Side-chain swaps in a minibinder against SH3 domain and tetratricopeptide repeats 1

The target was SH3 domain and tetratricopeptide repeats 1, from Archelosauria.

Target sequence: MCWALLGGGARQADAGGRGGPDGGGDMCPLIFPLPVAYVLLSMVRQKTGLHDHQLQGELRGRLRLLENDSREVMAAFSELSARLLSIHSDQDRIVVTFKTFEEIWKFITYYTLGFVNHCMENLLLNQSFWLSSQEKNNGKQEEARIEVSINEESLNLMYRDLLIQEGKE

Starting binder: MSRRIRRRIRRALYRLLMRVARNIPEGENVKELIEEAEDLIEEIEEEGDPDSSEAKYHIEMLELIKPKLEELQ

Predicted structure:
Amino acid sequence: MCWALLGGGARQADAGGRGGPDGGGDMCPLIFPLPVAYVLLSMVRQKTGLHDHQLQGELRGRLRLLENDSREVMAAFSELSARLLSIHSDQDRIVVTFKTFEEIWKFITYYTLGFVNHCMENLLLNQSFWLSSQEKNNGKQEEARIEVSINEESLNLMYRDLLIQEGKE
Amino acid sequence: MSRRIRRRIRRALYRLLMRVARNIPEGENVKELIEEAEDLIEEIEEEGDPDSSEAKYHIEMLELIKPKLEELQ
């Protein structure tokens, strides 16, 4: 029952936001090509589905605090079968990695079932967050949720690398 | 189970999971996704090693996803 609240609709998904495989994006990781997954966090108004720039700024502030002490975030992602690498508050994203096929399968399944979204909202949109946001918005507060997206290209590369390693056994 | 079959199953599973995660509103046919999950379970049972811990895990995961997809129909 609870899983239905967050259904995978988040992937509506500016698929265009992934930039397509063409082009200039290829210069990135020549120096440090780690297989990582990027978890992007976007604040979205509940009624309209539109991005909320003010709440996004508040979320960024919350993420900045967690950059300084990431133990709670690490524990949360560990329960989702992902290994926390870093928090990039200035980019509204969290970087994770995986060591095994099972970790990737579990994480994608949890994402599909809405558990990643639920976990992020519980972790980031606590009472303190809402009180602070309400104070800065003159007592006004509109219901919002976190839309989570995951970079598929990085997952595809990671999975391919794991398949290559498995083939050498 | 041969390395080739295991690799094929692992690749097919990942492809299916990513299609499901990509978001049904992107035009994916939910009935088609359910059928793919059922076909993959059958492939694991027929060509894989269904008694292995990996195969049991795959089947359990696919059975968990199927009712979620059925809710979307």

All structures and changes in binding described here were predicted, not measured.

1. The first mutant, Leu17Tyr/Arg22Ala, altered binder helix 1, where Leu17 lay against target Trp105 and Arg22 formed a salt bridge with target Glu152. Our model suggested that the swaps severely hindered recognition of the target. No reliable pose emerged; crowding by tyrosine or loss of the charge pair could have been responsible.

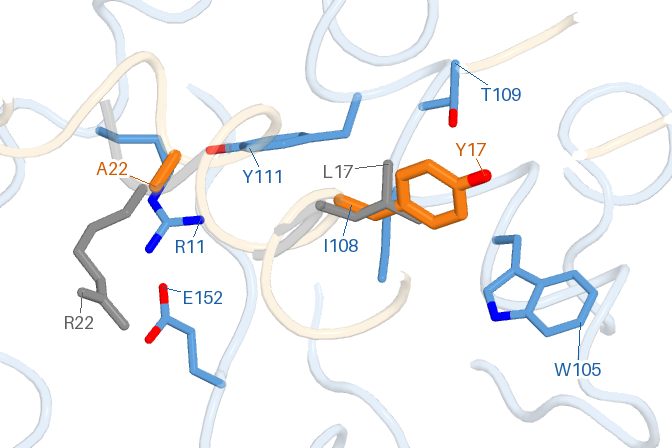
Leu17Tyr/Arg22Ala on the earlier pose near target Trp105 and Glu152, with old side chains gray, new ones orange and target residues blue. Throughout, dashed lines are the polar contacts of just the one model drawn; some don't hold up in repeat predictions, and the text doesn't count them.

2. Arg10Gln/Arg22Leu/Lys68Leu replaced Arg22 together with helix 3's Lys68, which touched target Leu113, and helix 1's Arg10, which contacted target Phe101, Trp105, Tyr159 and Glu166. The mutant behaved in the model as a badly compromised binder. It could not be placed with confidence, perhaps because two salt bridges were removed together.

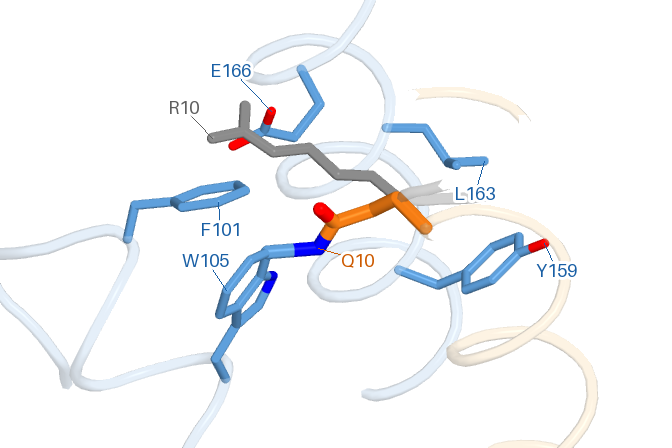
Arg10Gln near target Phe101, Trp105, Tyr159 and Glu166.

3. Tyr14Phe/Met18Leu changed helix 1. Tyr14 nestled against target Ile104, Ile108 and Tyr159 and hydrogen-bonded to Asn156 and the backbone of Leu155 and Asn156; Met18 touched target Ile108, Glu152 and Leu155. With these swaps in place, predicted engagement was far worse than for the running best. The pose was uncertain. Phenylalanine lacks tyrosine's hydroxyl, so lost hydrogen bonds were a plausible cause.

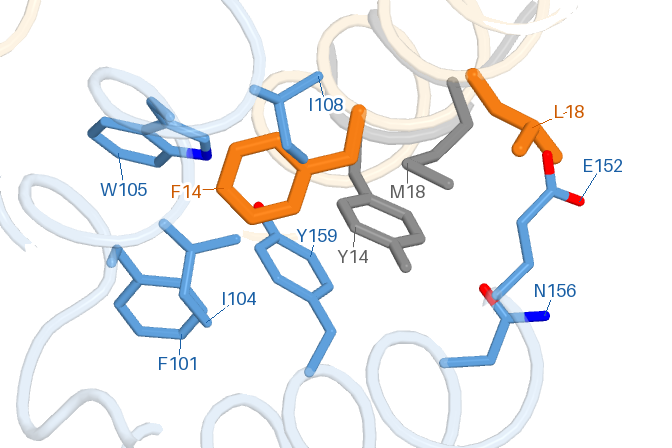
Tyr14Phe/Met18Leu on the earlier pose near target Ile108 and Asn156.

4. Arg6Tyr/Tyr14Ser replaced the same tyrosine and helix 1's Arg6, a salt-bridge partner of target Glu166. The predicted effect was much weaker binding. No dependable complex resulted, and serine was probably too short to deliver its hydroxyl where tyrosine had.

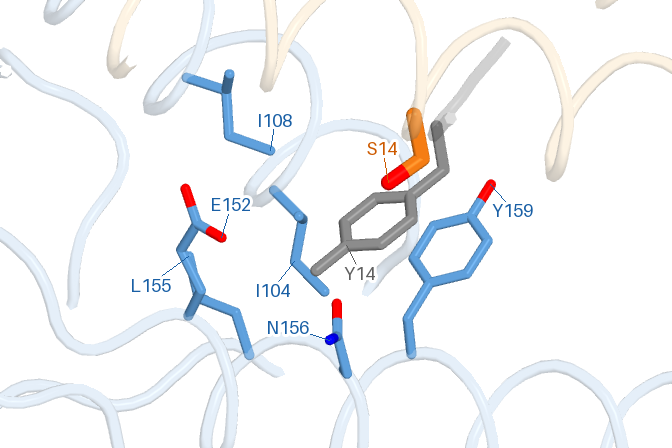
Tyr14Ser on the earlier pose near target Ile104, Asn156 and Tyr159.

5. Tyr14Asp/Tyr57His changed Tyr14 along with helix 3's Tyr57, which rested on target Trp105 and Lys106. The mutant was expected to bind far less tightly. Its placement was unresolved, possibly because aspartate brought a charge into largely nonpolar surroundings.

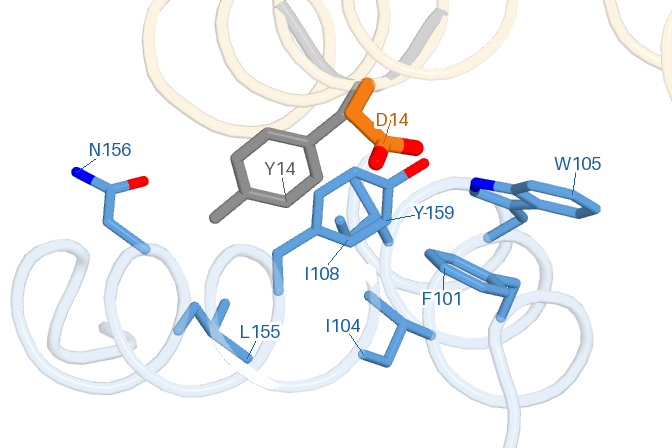
Tyr14Asp on the earlier pose near target Ile104, Ile108 and Tyr159.

6. Arg3Ser/Tyr57Asp replaced Tyr57 and helix 1's Arg3, which hydrogen-bonded to the backbone of target Gly167. Our model suggested that the pair enhanced recognition, and it became the running best. Ser3 made no lasting contact, Asp57 sat near the like-charged target Glu102, and binder Arg11 newly touched target Leu163. These contacts did not readily explain the gain.

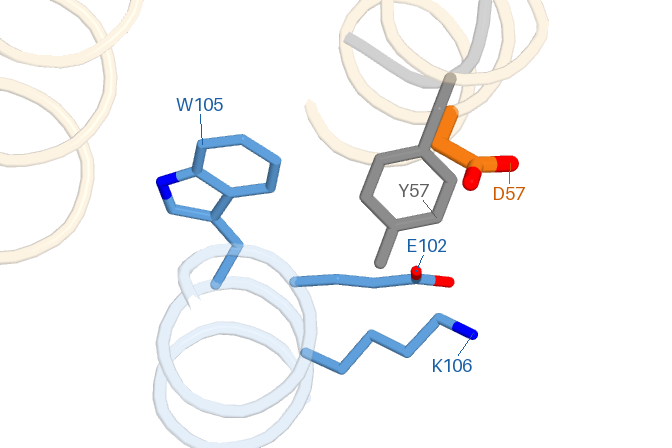
Tyr57Asp near target Glu102, Trp105 and Lys106.

7. Leu13Asp/Leu64Arg exchanged helix 1's Leu13, which leaned on target Trp105, and helix 3's Leu64, which grazed target Leu113. In the model, this mutant behaved as a much poorer binder. No convincing pose was found; a carboxylate probably suited the tryptophan ring less than leucine did, though Arg64 may have contributed.

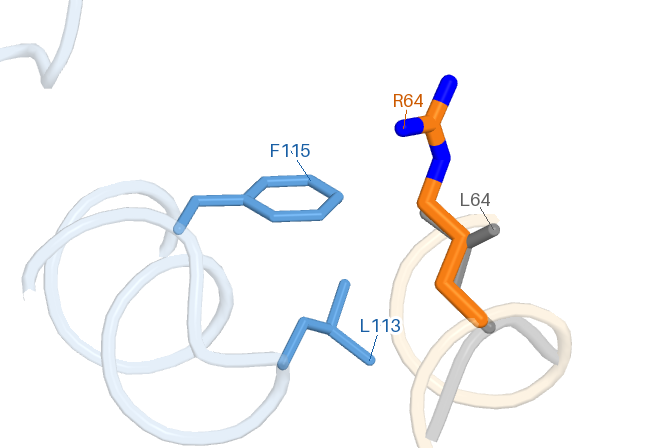
Leu64Arg on the earlier pose near target Leu113 and Phe115.

8. Arg6Ile/Ile65Thr/Lys68Pro replaced a partner of target Glu166 and two helix 3 residues, Ile65 and Lys68, which touched target Thr109 and Leu113 respectively. With these swaps in place, modelled engagement was far worse than for the running best. The complex was poorly defined. A lost salt bridge, reduced nonpolar contact and proline's disruption of the helix were all possible causes.

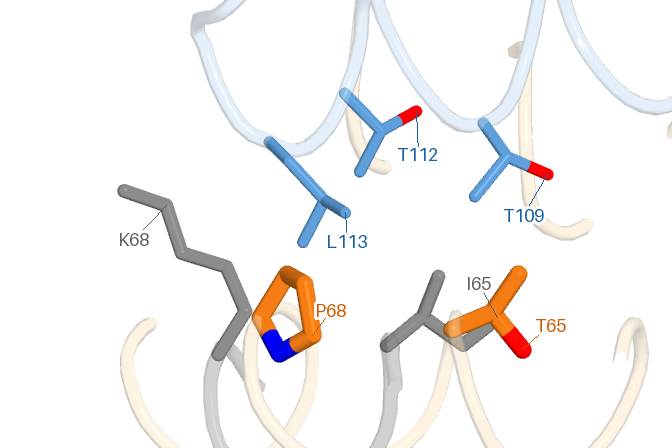
Ile65Thr/Lys68Pro on the earlier pose near target Thr109, Thr112 and Leu113.

9. Arg22Lys/Glu54Leu changed the partner of target Glu152 and helix 3's Glu54, which lay against target Trp105. The computed effect was that binding became much weaker. Lys22 kept the salt bridge, while Leu54 only brushed target Glu102. Lost contact with Trp105 may have mattered, but neither swap was tested alone.

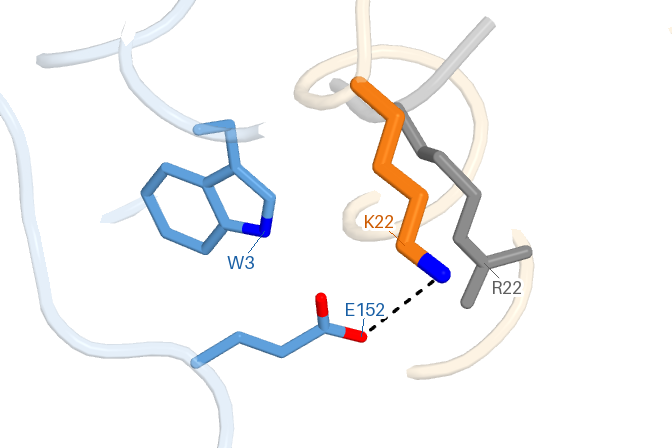
Arg22Lys near target Trp3 and Glu152, with the old binder laid onto the new pose.

10. Ser3Lys/Met18Leu/Ala37Ile replaced Met18, which touched target Ile108, Glu152 and Leu155, and two residues without stable target contacts, Ser3 and helix 2's Ala37. The mutant was expected to bind far more tightly and became the running best. Lys3 grazed target Glu169, Leu18 kept only the Ile108 contact, and Ile37 made no lasting contact. Charge attraction or a steadier helical bundle might have helped, but the contacts left so large a gain unexplained.

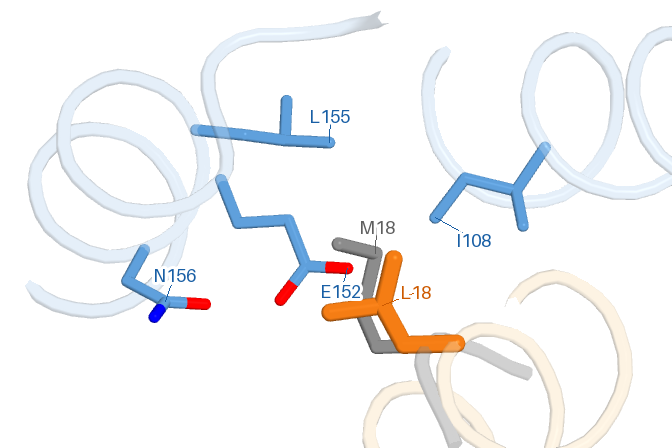
Met18Leu near target Ile108, Glu152 and Leu155.

11. Leu18His/Ala21Val altered helix 1 where it met target Ile108 and Tyr111 respectively. Our model suggested that the swaps hindered recognition. The binder shifted: His18 skimmed target Tyr159 and Val21 met target Thr112. Binder Arg6 lost its salt bridge, and Arg10 traded target Trp105 and Tyr159 for Glu102. A more polar residue at 18 or a bulkier one at 21 may have unseated the helix.

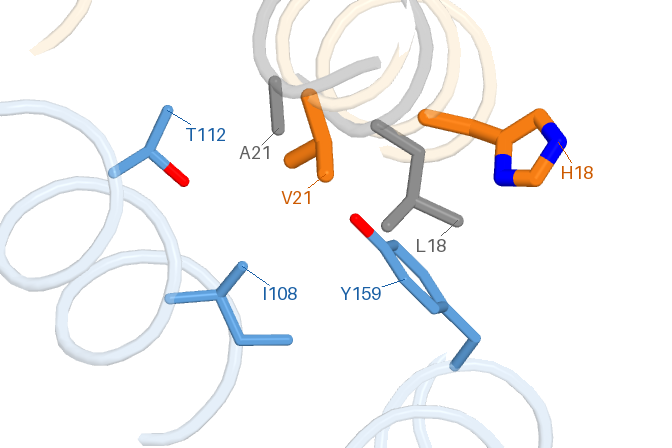
Leu18His/Ala21Val near target Ile108, Thr112 and Tyr159, with the old binder laid onto the new pose.

12. Tyr14Phe/Ile24Lys changed the hydrogen-bonding tyrosine and helix 1's Ile24, which lightly touched target Thr112. The mutant behaved as a severely compromised binder in the prediction. Phe14 kept the ring's packing but none of the hydrogen bonds, and Lys24 found no steady partner. Binder Leu18 also lost its hold on target Ile108. New contacts, including a salt bridge from binder Asp57 to target Lys106, apparently could not compensate.

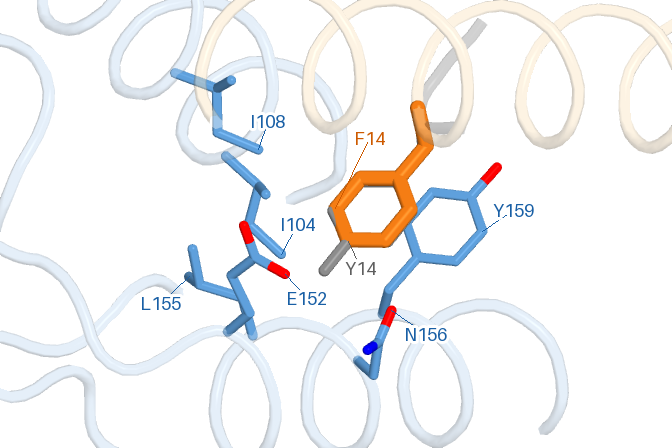
Tyr14Phe near target Ile108, Leu155, Asn156 and Tyr159.

13. Tyr14Phe/Ile65Val repeated that swap and shortened Ile65, which by then only brushed target Thr109, Thr112 and Leu113. With both in place, the target was predicted to be engaged far worse than by the running best. Val65 kept the light contacts and Phe14 the packing, but the hydrogen bonds to target Leu155 and Asn156 vanished. This was the clearest hint that the hydroxyl itself mattered.

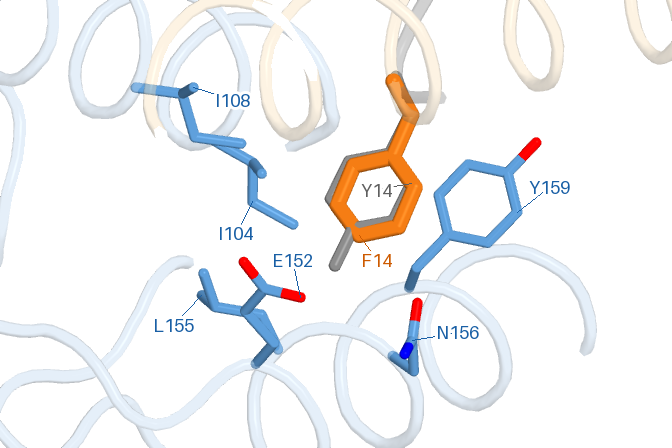
Tyr14Phe near target Ile104, Leu155 and Asn156.

14. Tyr14Leu/Glu54Asp replaced Tyr14 and the glutamate resting on target Trp105. The predicted effect was far weaker binding. The pose moved, leaving Leu14 against target Leu162 and Asp54 near the like-charged target Glu102, while binder Arg6 and Arg10 lost contacts. Lacking both ring and hydroxyl, leucine probably could not hold helix 1 in place.

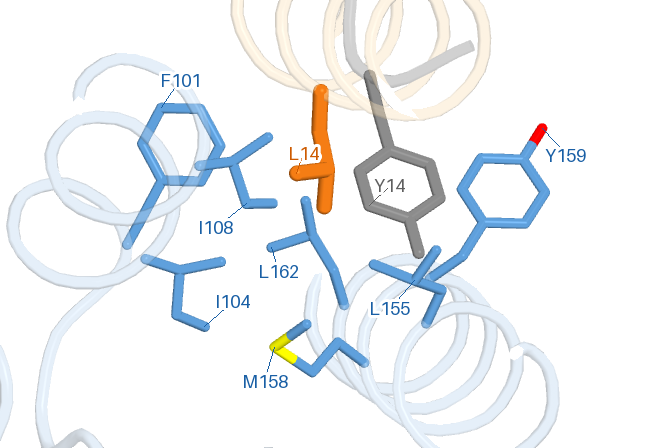
Tyr14Leu near target Ile104, Tyr159 and Leu162.

15. His58Met/Met61Tyr changed helix 3, where both residues touched target Trp105 and Met61 also reached target Lys106 and Thr109. The mutant was expected to bind more tightly and became the running best. Both new residues kept those contacts, Tyr61 added packing and a hydrogen bond to target Glu102, and binder Leu64 settled against target Thr109. Adding a polar bond without sacrificing packing plausibly helped, although the credit belonged to the pair.

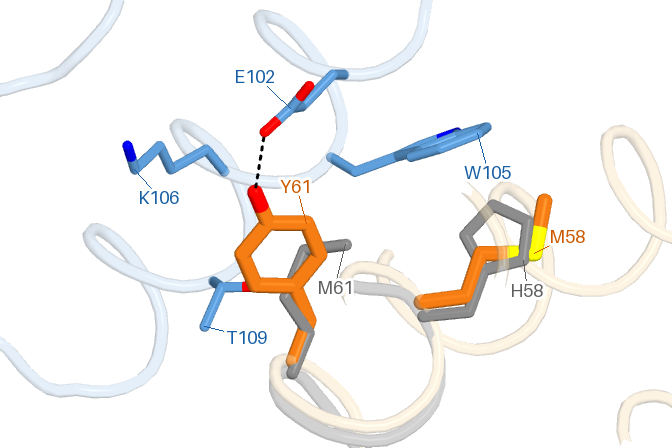
His58Met/Met61Tyr near target Glu102, Trp105, Lys106 and Thr109.

16. Tyr14Arg/Leu17Met/Ile65Lys replaced Tyr14 along with Leu17, then against target Trp105 and Ile108, and Ile65, then against target Thr112. Our model suggested that these swaps greatly hindered recognition. No trustworthy pose remained, perhaps because flexible, charged side chains fitted poorly where tyrosine and isoleucine had packed.

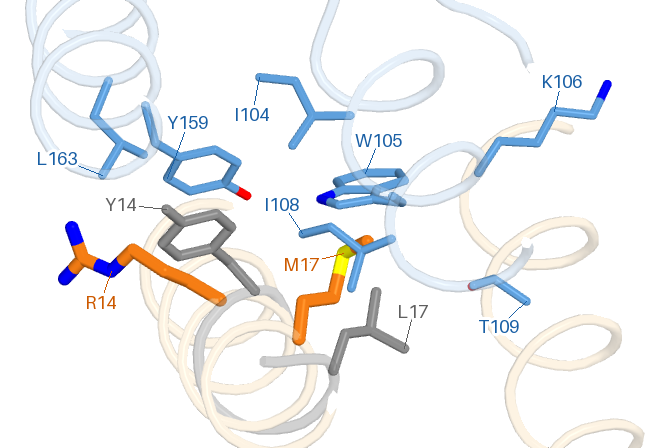
Tyr14Arg/Leu17Met on the earlier pose near target Trp105, Ile108 and Tyr159.

The best design overall was mutant 15, predicted to bind far better than the starting binder through a confidently modelled interface. It carried Arg3Lys/Met18Leu/Ala37Ile/Tyr57Asp/His58Met/Met61Tyr, accumulated from mutants 6, 10 and 15.

Final binder: MSKRIRRRIRRALYRLLLRVARNIPEGENVKELIEEIEDLIEEIEEEGDPDSSEAKDMIEYLELIKPKLEELQ

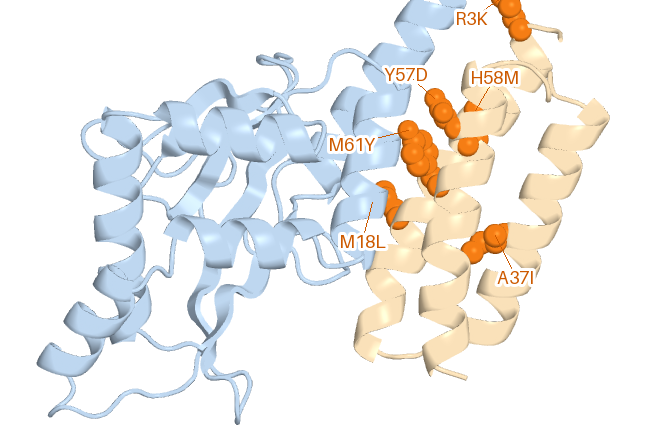
The final complex, with the target pale blue, the binder pale orange and side chains that differ from the start as orange spheres.

Above all, the predictions favored tyrosine at binder position 14, with its ring against target Ile104, Ile108 and Tyr159 and its hydroxyl bonded to Leu155 and Asn156. Every mutant lacking it fared far worse, though each carried other swaps. Around it, they favored leucines at binder positions 13, 17 and 18 to cover target Trp105 and Ile108, a small residue at 21, and arginines at 6, 10 and 22 to pair with target Glu166 and Glu152.

On helix 3, the favored combination placed Glu54, Met58 and Tyr61 against target Trp105, with the tyrosine also bonding to target Glu102. The predictions argued against combinations that removed helix 1's salt bridges, put charges at binder positions 13, 14, 64 or 65, or introduced proline into helix 3.